# Binder design review: an ASCH domain-containing protein

The target is an ASCH domain-containing protein from unclassified Methanocorpusculaceae.

Target sequence: MSKIILPFSQQMQAAIKDGRKCCTSRTHKKGEAGDIFSIDGQLFRITHIIEMYADSVAKELYGAEGFNSPAGFIGWWTANKGKFDPVQVLQVHFFAAVLPVQSVGFVSAAKV

Starting minibinder: NKKILKQIIEIIDNAIESAKVYNKEVDGEEFVEKLKKFLEEQLEKTEDPEIKKALKQLIELVDSYDPEKLGTVDALLDLKEDVINIFM

Predicted complex (target, then binder):
């Protein structure tokens, strides 16, 4: 478990903070399951990483990637990363918000 | 901003091409110094808060890398993808 830097644009950071985006697909692994990254002080943990064809990501995970449609994901990829190769293997990093340990449940037993 | 992104990509692409042409690595410390100098100059000039945040994110990312490992084509391509994800 490490703290890592996982870069996102402002639009993608907003989608992550809103819970609309819960994965990112990259050509390389950016970390390992259990690694933590931060967006504006909020912590997120990589839960697992799987390999998927890019076309499968577009068809099955466009919503989790923060897009409204497969065409939206493919268009963004083509505009920004170049030719969309549907059989390119991508490293799909799933992640979830980490709640701070300050939750009130931990404190009540210590206050006798 | 497309102009700043194109200039950053050009810096990375030039390093990739140098590494390919000489069948060698580029000097990662020199590359990092060149890239960071450009990023810091742009950070001073730009007034757009979104661009400032993107530049700061990229500077932090570059600072997290071991410079000795950034000289290979694979590492430079990985950085290029990160830059795209920061700005787009």

All structures and effects on binding here are a model's predictions, not measurements.

## Helices 5, 3 and 1 of the binder

My guess from the prediction is that E to D at position 81 strengthens binding. The shorter acid in helix 5 keeps its salt bridge to target K81 and its hydrogen bond to the target's T27 backbone, but stops packing on R26 and K81. Binder D74 gains a hydrogen bond to target H28, which may help. This design becomes the baseline.

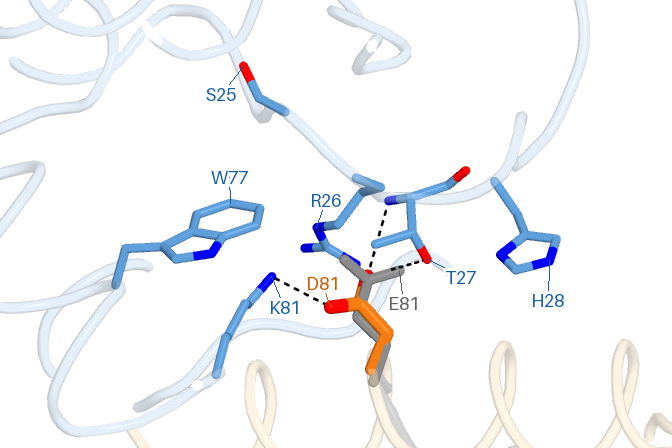
E to D at position 81 near target R26, T27 and K81, with the old side chain gray, the new one orange and the target blue. Dashes in these pictures mark polar contacts in a single prediction; only those that persist from model to model count as bonds in the text.

Predicted annotation for L to F at position 61: strongly affinity-reducing. The helix 3 leucine rests against target I5; with phenylalanine, the model cannot place the binder reliably. The ring may be too bulky here.

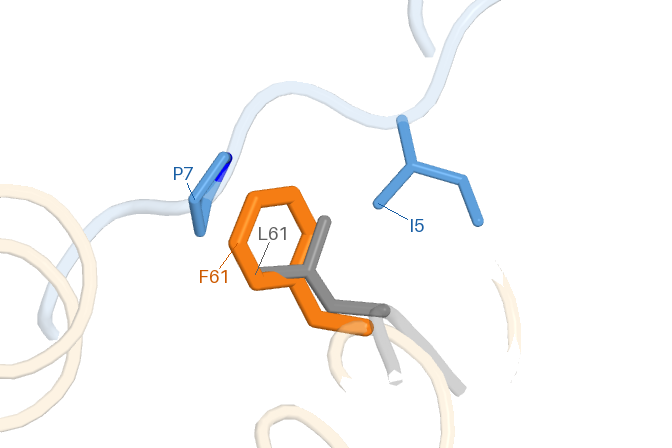
L to F at position 61, beside target I5 and P7.

If the binder takes on N to H at position 85, its engagement with the target is expected to improve. This helix 5 residue keeps its backbone hydrogen bond to target S9 and its packing on R26. It adds hydrogen bonds to target R26 and K81 and packs on W76 and K81, so a polar ring seems to suit the site. The edit joins the baseline.

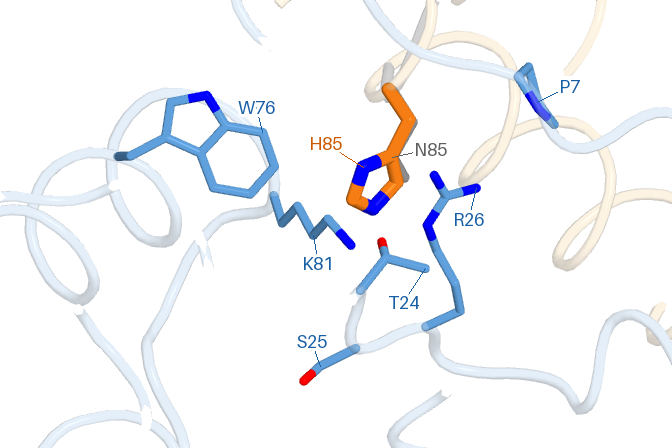
N to H at position 85, among target R26, W76 and K81.

As I read the prediction, E to K at position 10 is a non-event for binding. Neither side chain holds a lasting target contact from helix 1. The baseline stands.

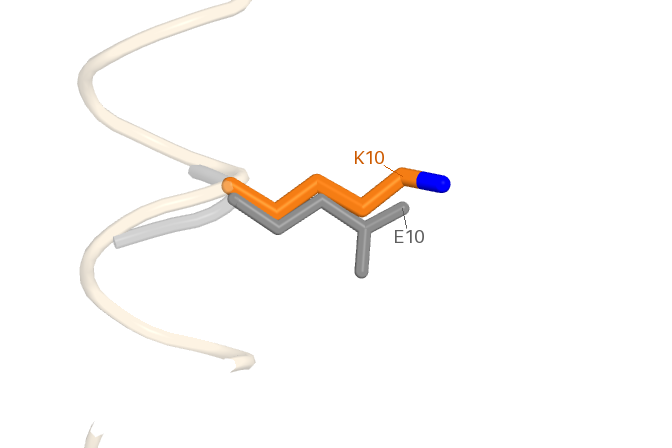
E to K at position 10, with no target residue close enough to draw.

## Around the target's R26, H28 and K30

Under D to T at position 78, predicted binding is worse. The helix 5 aspartate packs on target H28 and pairs with K30, whereas threonine only grazes them. Binder D81 also loses hold of target T27. The branched side chain may be poorly placed to engage this loop.

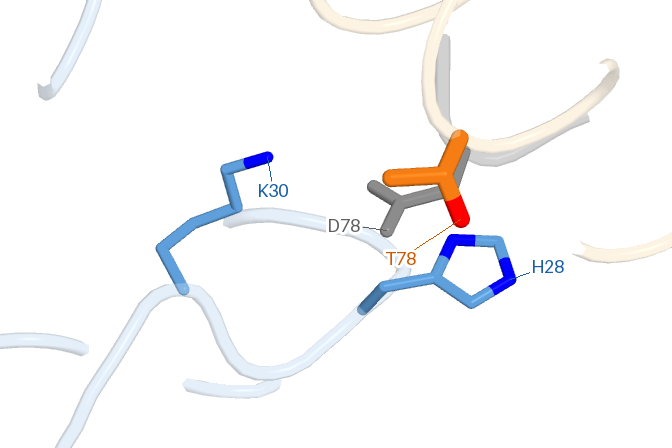
D to T at position 78, beside target H28 and K30.

The next design combines Q to R at position 57, E to V at position 60, L to E at position 61 and D to E at position 81. Its computed performance is far worse than the baseline's, with no dependable binding arrangement. The replaced residues contact target I5, P7, F8, T27 and K81, and no single edit can be blamed.

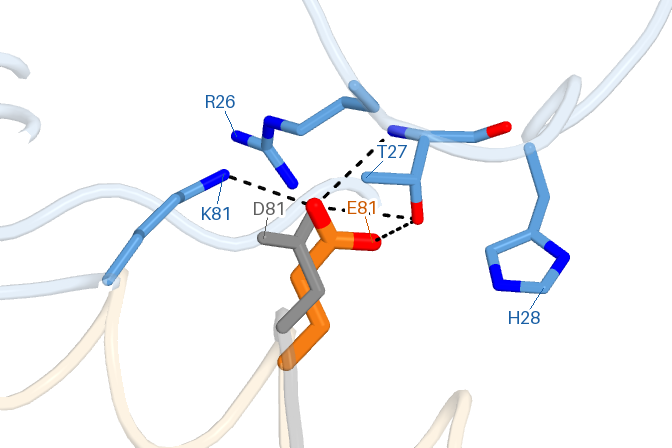
D to E at position 81, near target R26, T27 and K81.

I expect H to D at position 85 to weaken binding greatly. Aspartate forms salt bridges with target R26 and K81 but gives up the packing on W76 and K81. Binder D82 loses its own bridge to target R26, and binder D81 leaves target T27. Charge pairing apparently cannot replace the ring, and the new acid may compete with its neighbours.

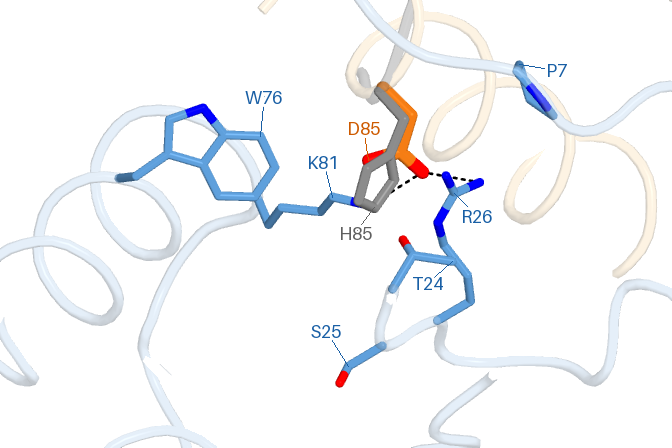
H to D at position 85, among target R26, W76 and K81.

Predicted annotation for K to R at position 53: affinity-neutral. Both long, basic side chains lie against target Q10 from helix 3. The baseline keeps lysine.

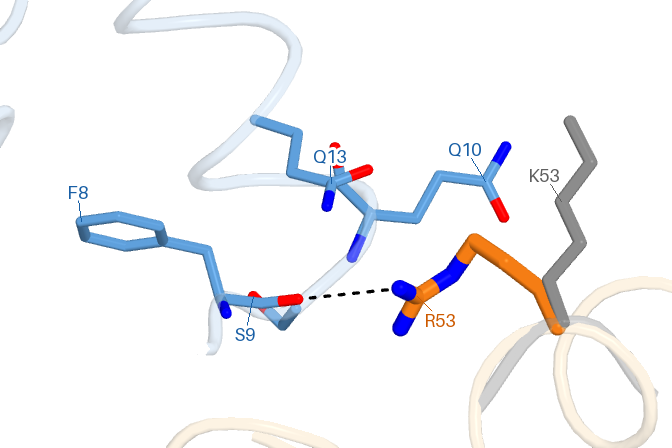
K to R at position 53, near target Q10 and Q13.

With D to E at position 82, engagement is predicted to be preserved. The longer helix 5 acid still packs on target P7 and bridges R26 and K30, now packing on K30 too. Binder D74 loses its bond to target H28 and binder D81 leaves target T27, at no evident net cost. Aspartate stays.

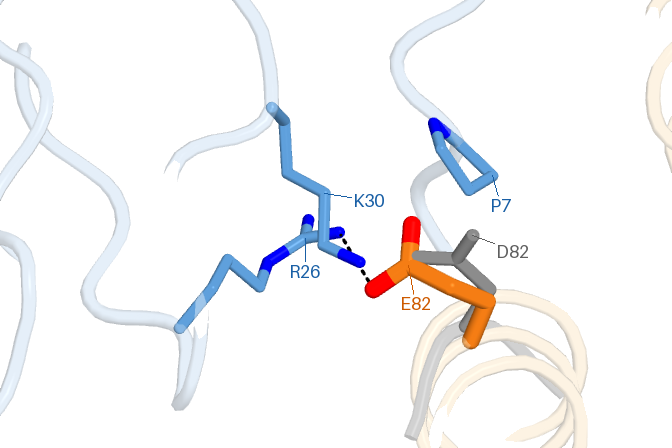
D to E at position 82, beside target P7, R26 and K30.

Another design makes Q to S at position 57, E to H at position 60, L to V at position 61 and D to E at position 82. I read the prediction as a large loss for binding. S57 lacks glutamine's hydrogen bond to the target's F8 backbone and hardly reaches P7. Binder H60 stays on target I5, while V61 shifts from I5 to P7. Since E82 is tolerated alone, the helix 3 edits are the likelier cause, though they cannot be separated.

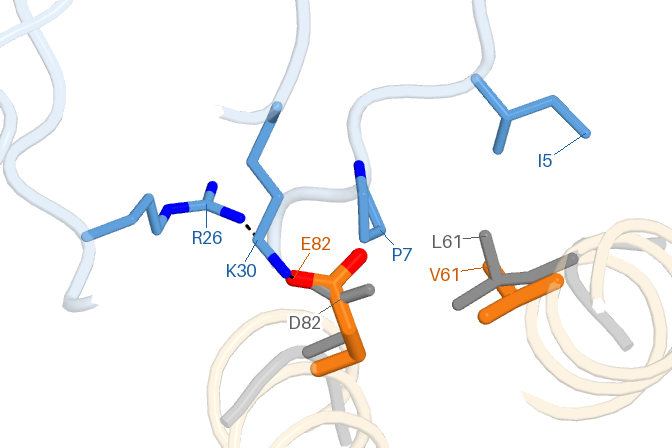
D to E at position 82 and L to V at position 61, with target I5, P7, R26 and K30.

Under D to S at position 78, modelled binding is essentially unaffected. Serine keeps the packing on target H28 and replaces the K30 salt bridge with side-chain and backbone hydrogen bonds. Set beside threonine, this suggests that close polar contact matters more than charge. The baseline retains aspartate.

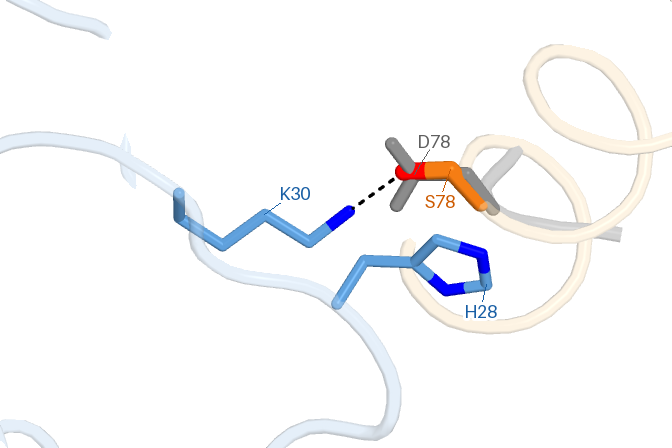
D to S at position 78, beside target H28 and K30.

## Helix 3, the C-terminus and helix 2 of the binder

The next edits are E to V at position 50, A to D at position 54, L to V at position 61 and M to N at position 88. In the model, this design performs better than the baseline. In helix 3, the V50 backbone and the previously unengaged position 54 both hydrogen-bond to target Q10. Binder V61 moves to target P7, and binder S64 settles against target I5. Terminal N88 keeps methionine's contacts with target W76 and N80 and adds a hydrogen bond to N80, though binder D81 leaves target T27. The added hydrogen bonds plausibly help, but no edit is isolated. All four enter the baseline.

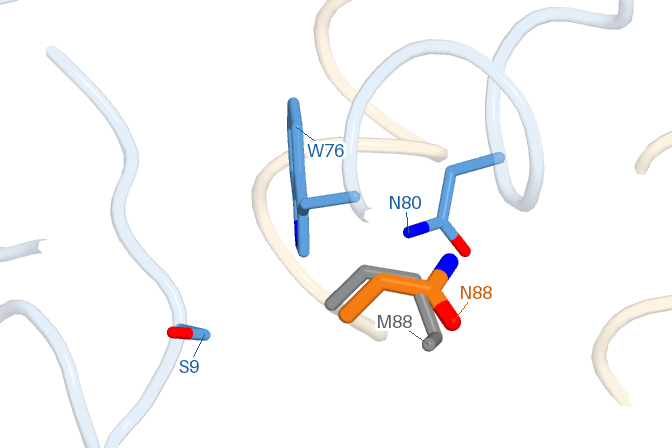
M to N at position 88, near target S9, W76 and N80.

My guess from the model is that E to K at position 29 leaves binding unchanged. This helix 2 position stays clear of the target with either charge, and the edit is dropped.

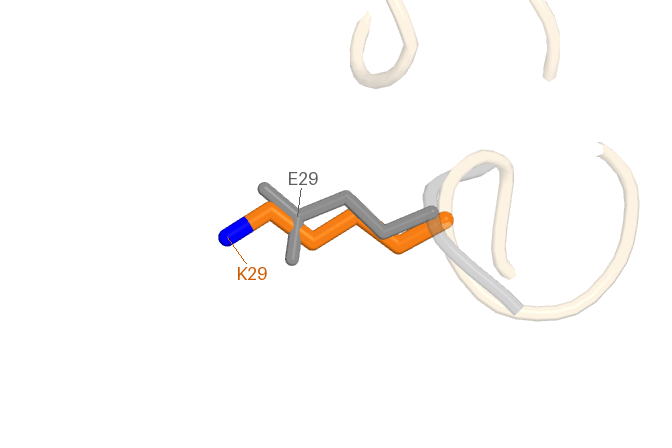
E to K at position 29, with no target residue close enough to draw.

Predicted annotation for V to S at position 50: affinity-neutral. The backbone bond to target Q10 persists, and serine's extra hydrogen bond to it brings no evident benefit. Valine stays.

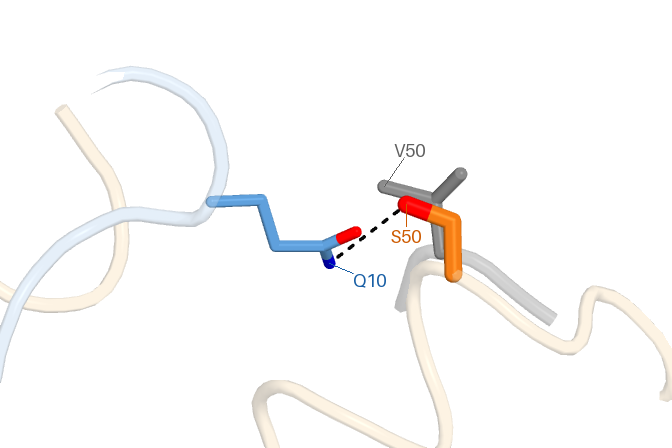
V to S at position 50, beside target Q10.

If the binder takes on E to K at position 33, its engagement is expected to hold steady. Neither residue engages the target from helix 2, although binder Y65 picks up a hydrogen bond to target K30. The baseline is unchanged.

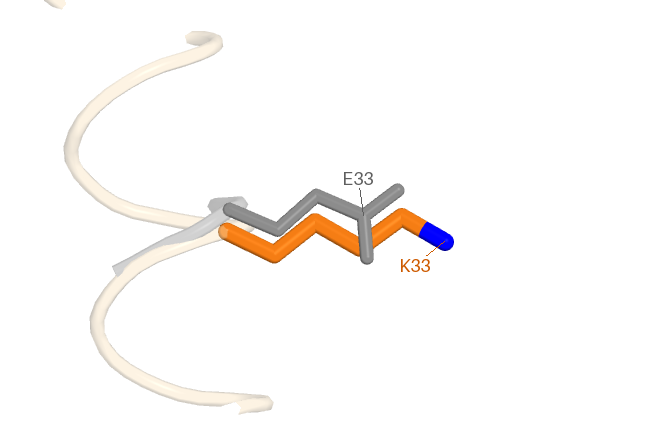
E to K at position 33, with no target residue close enough to draw.

As I see the prediction, Q to W at position 57 is a loss for binding. Tryptophan packs on target P7, F8 and Q13 but forfeits the hydrogen bond to the F8 backbone. Binder V50 also loses its backbone bond to target Q10. Broader packing apparently does not make up for these polar contacts.

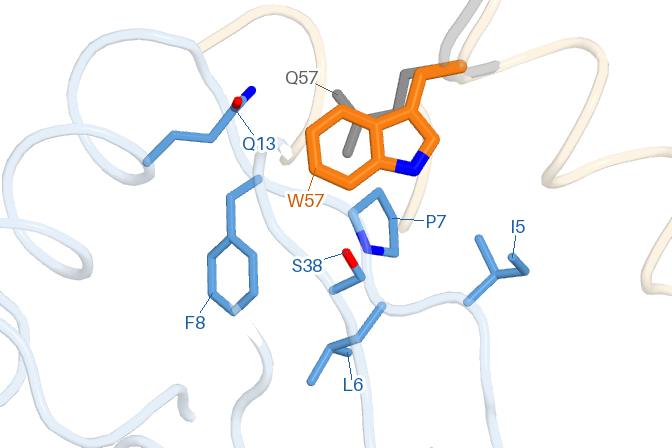
Q to W at position 57, near target P7, F8 and Q13.

Under V to L at position 50, predicted binding is about the same. Leucine adds packing on target Q10 and keeps the backbone bond, which valine and serine share and which may matter more than the side chain. Valine is retained.

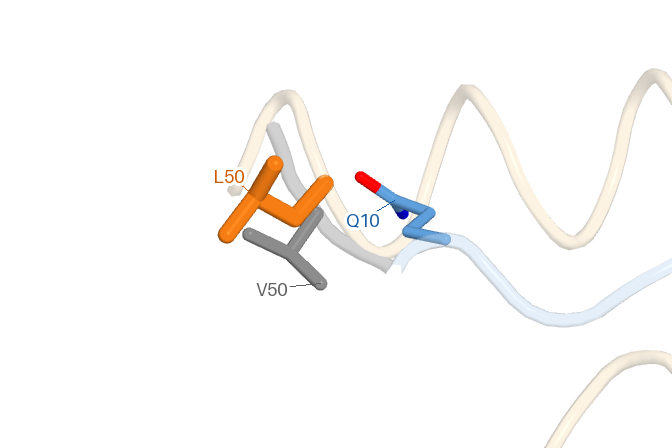
V to L at position 50, beside target Q10.

A further design combines E to K at position 33, F to L at position 38, T to A at position 72 and D to E at position 81. Its computed performance is on par with the baseline. The first three positions make no lasting target contact. Binder E81 regains target R26 and T27, while binder D74 loses its bonds to target H28, perhaps an even trade. None of these edits is kept.

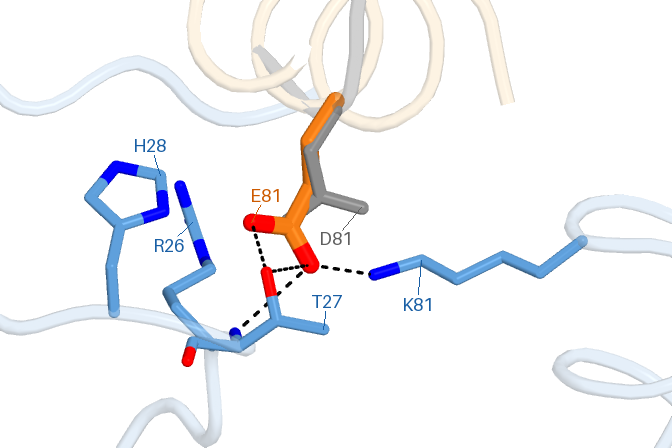
D to E at position 81, near target R26, T27, H28 and K81.

## The whole interface

The best design carries V50, D54, V61, D81, H85 and N88. It has a confidently modelled interface and is predicted to bind far better than the start.

Final sequence: NKKILKQIIEIIDNAIESAKVYNKEVDGEEFVEKLKKFLEEQLEKTEDPVIKKDLKQLIEVVDSYDPEKLGTVDALLDLKDDVIHIFN

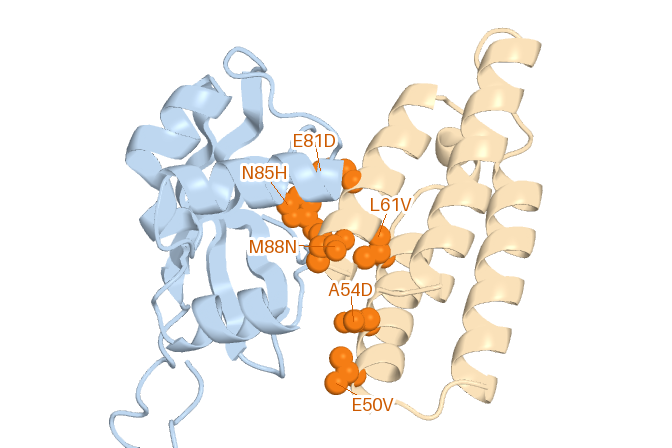
The final complex, with the target pale blue, the binder pale orange and side chains that differ from the start as orange spheres.

In binder helix 5, the predictions favor histidine at 85, packing and hydrogen-bonding among target R26, W76 and K81. Around it they favor acids: either D or E at 82 for target R26 and K30, and D at 81 for target K81, though its edge over E depends on context. Position 78 accepts aspartate or serine against target H28 and K30. Binder D74, I84 and I86, never varied, contact target H28, N80/K81 and P7 respectively.

In helix 3, they favor glutamine at 57 to bond with the target's F8 backbone and an aliphatic residue at 61 near target I5 and P7. Binder D54 and N88, favored only as part of a group, supply hydrogen bonds to target Q10 and N80. Position 50 is permissive, 53 takes either K or R, and charge reversals at 10, 29 and 33 gain nothing. The predictions argue against aromatic bulk at 57 or 61, threonine at 78 and aspartate at 85.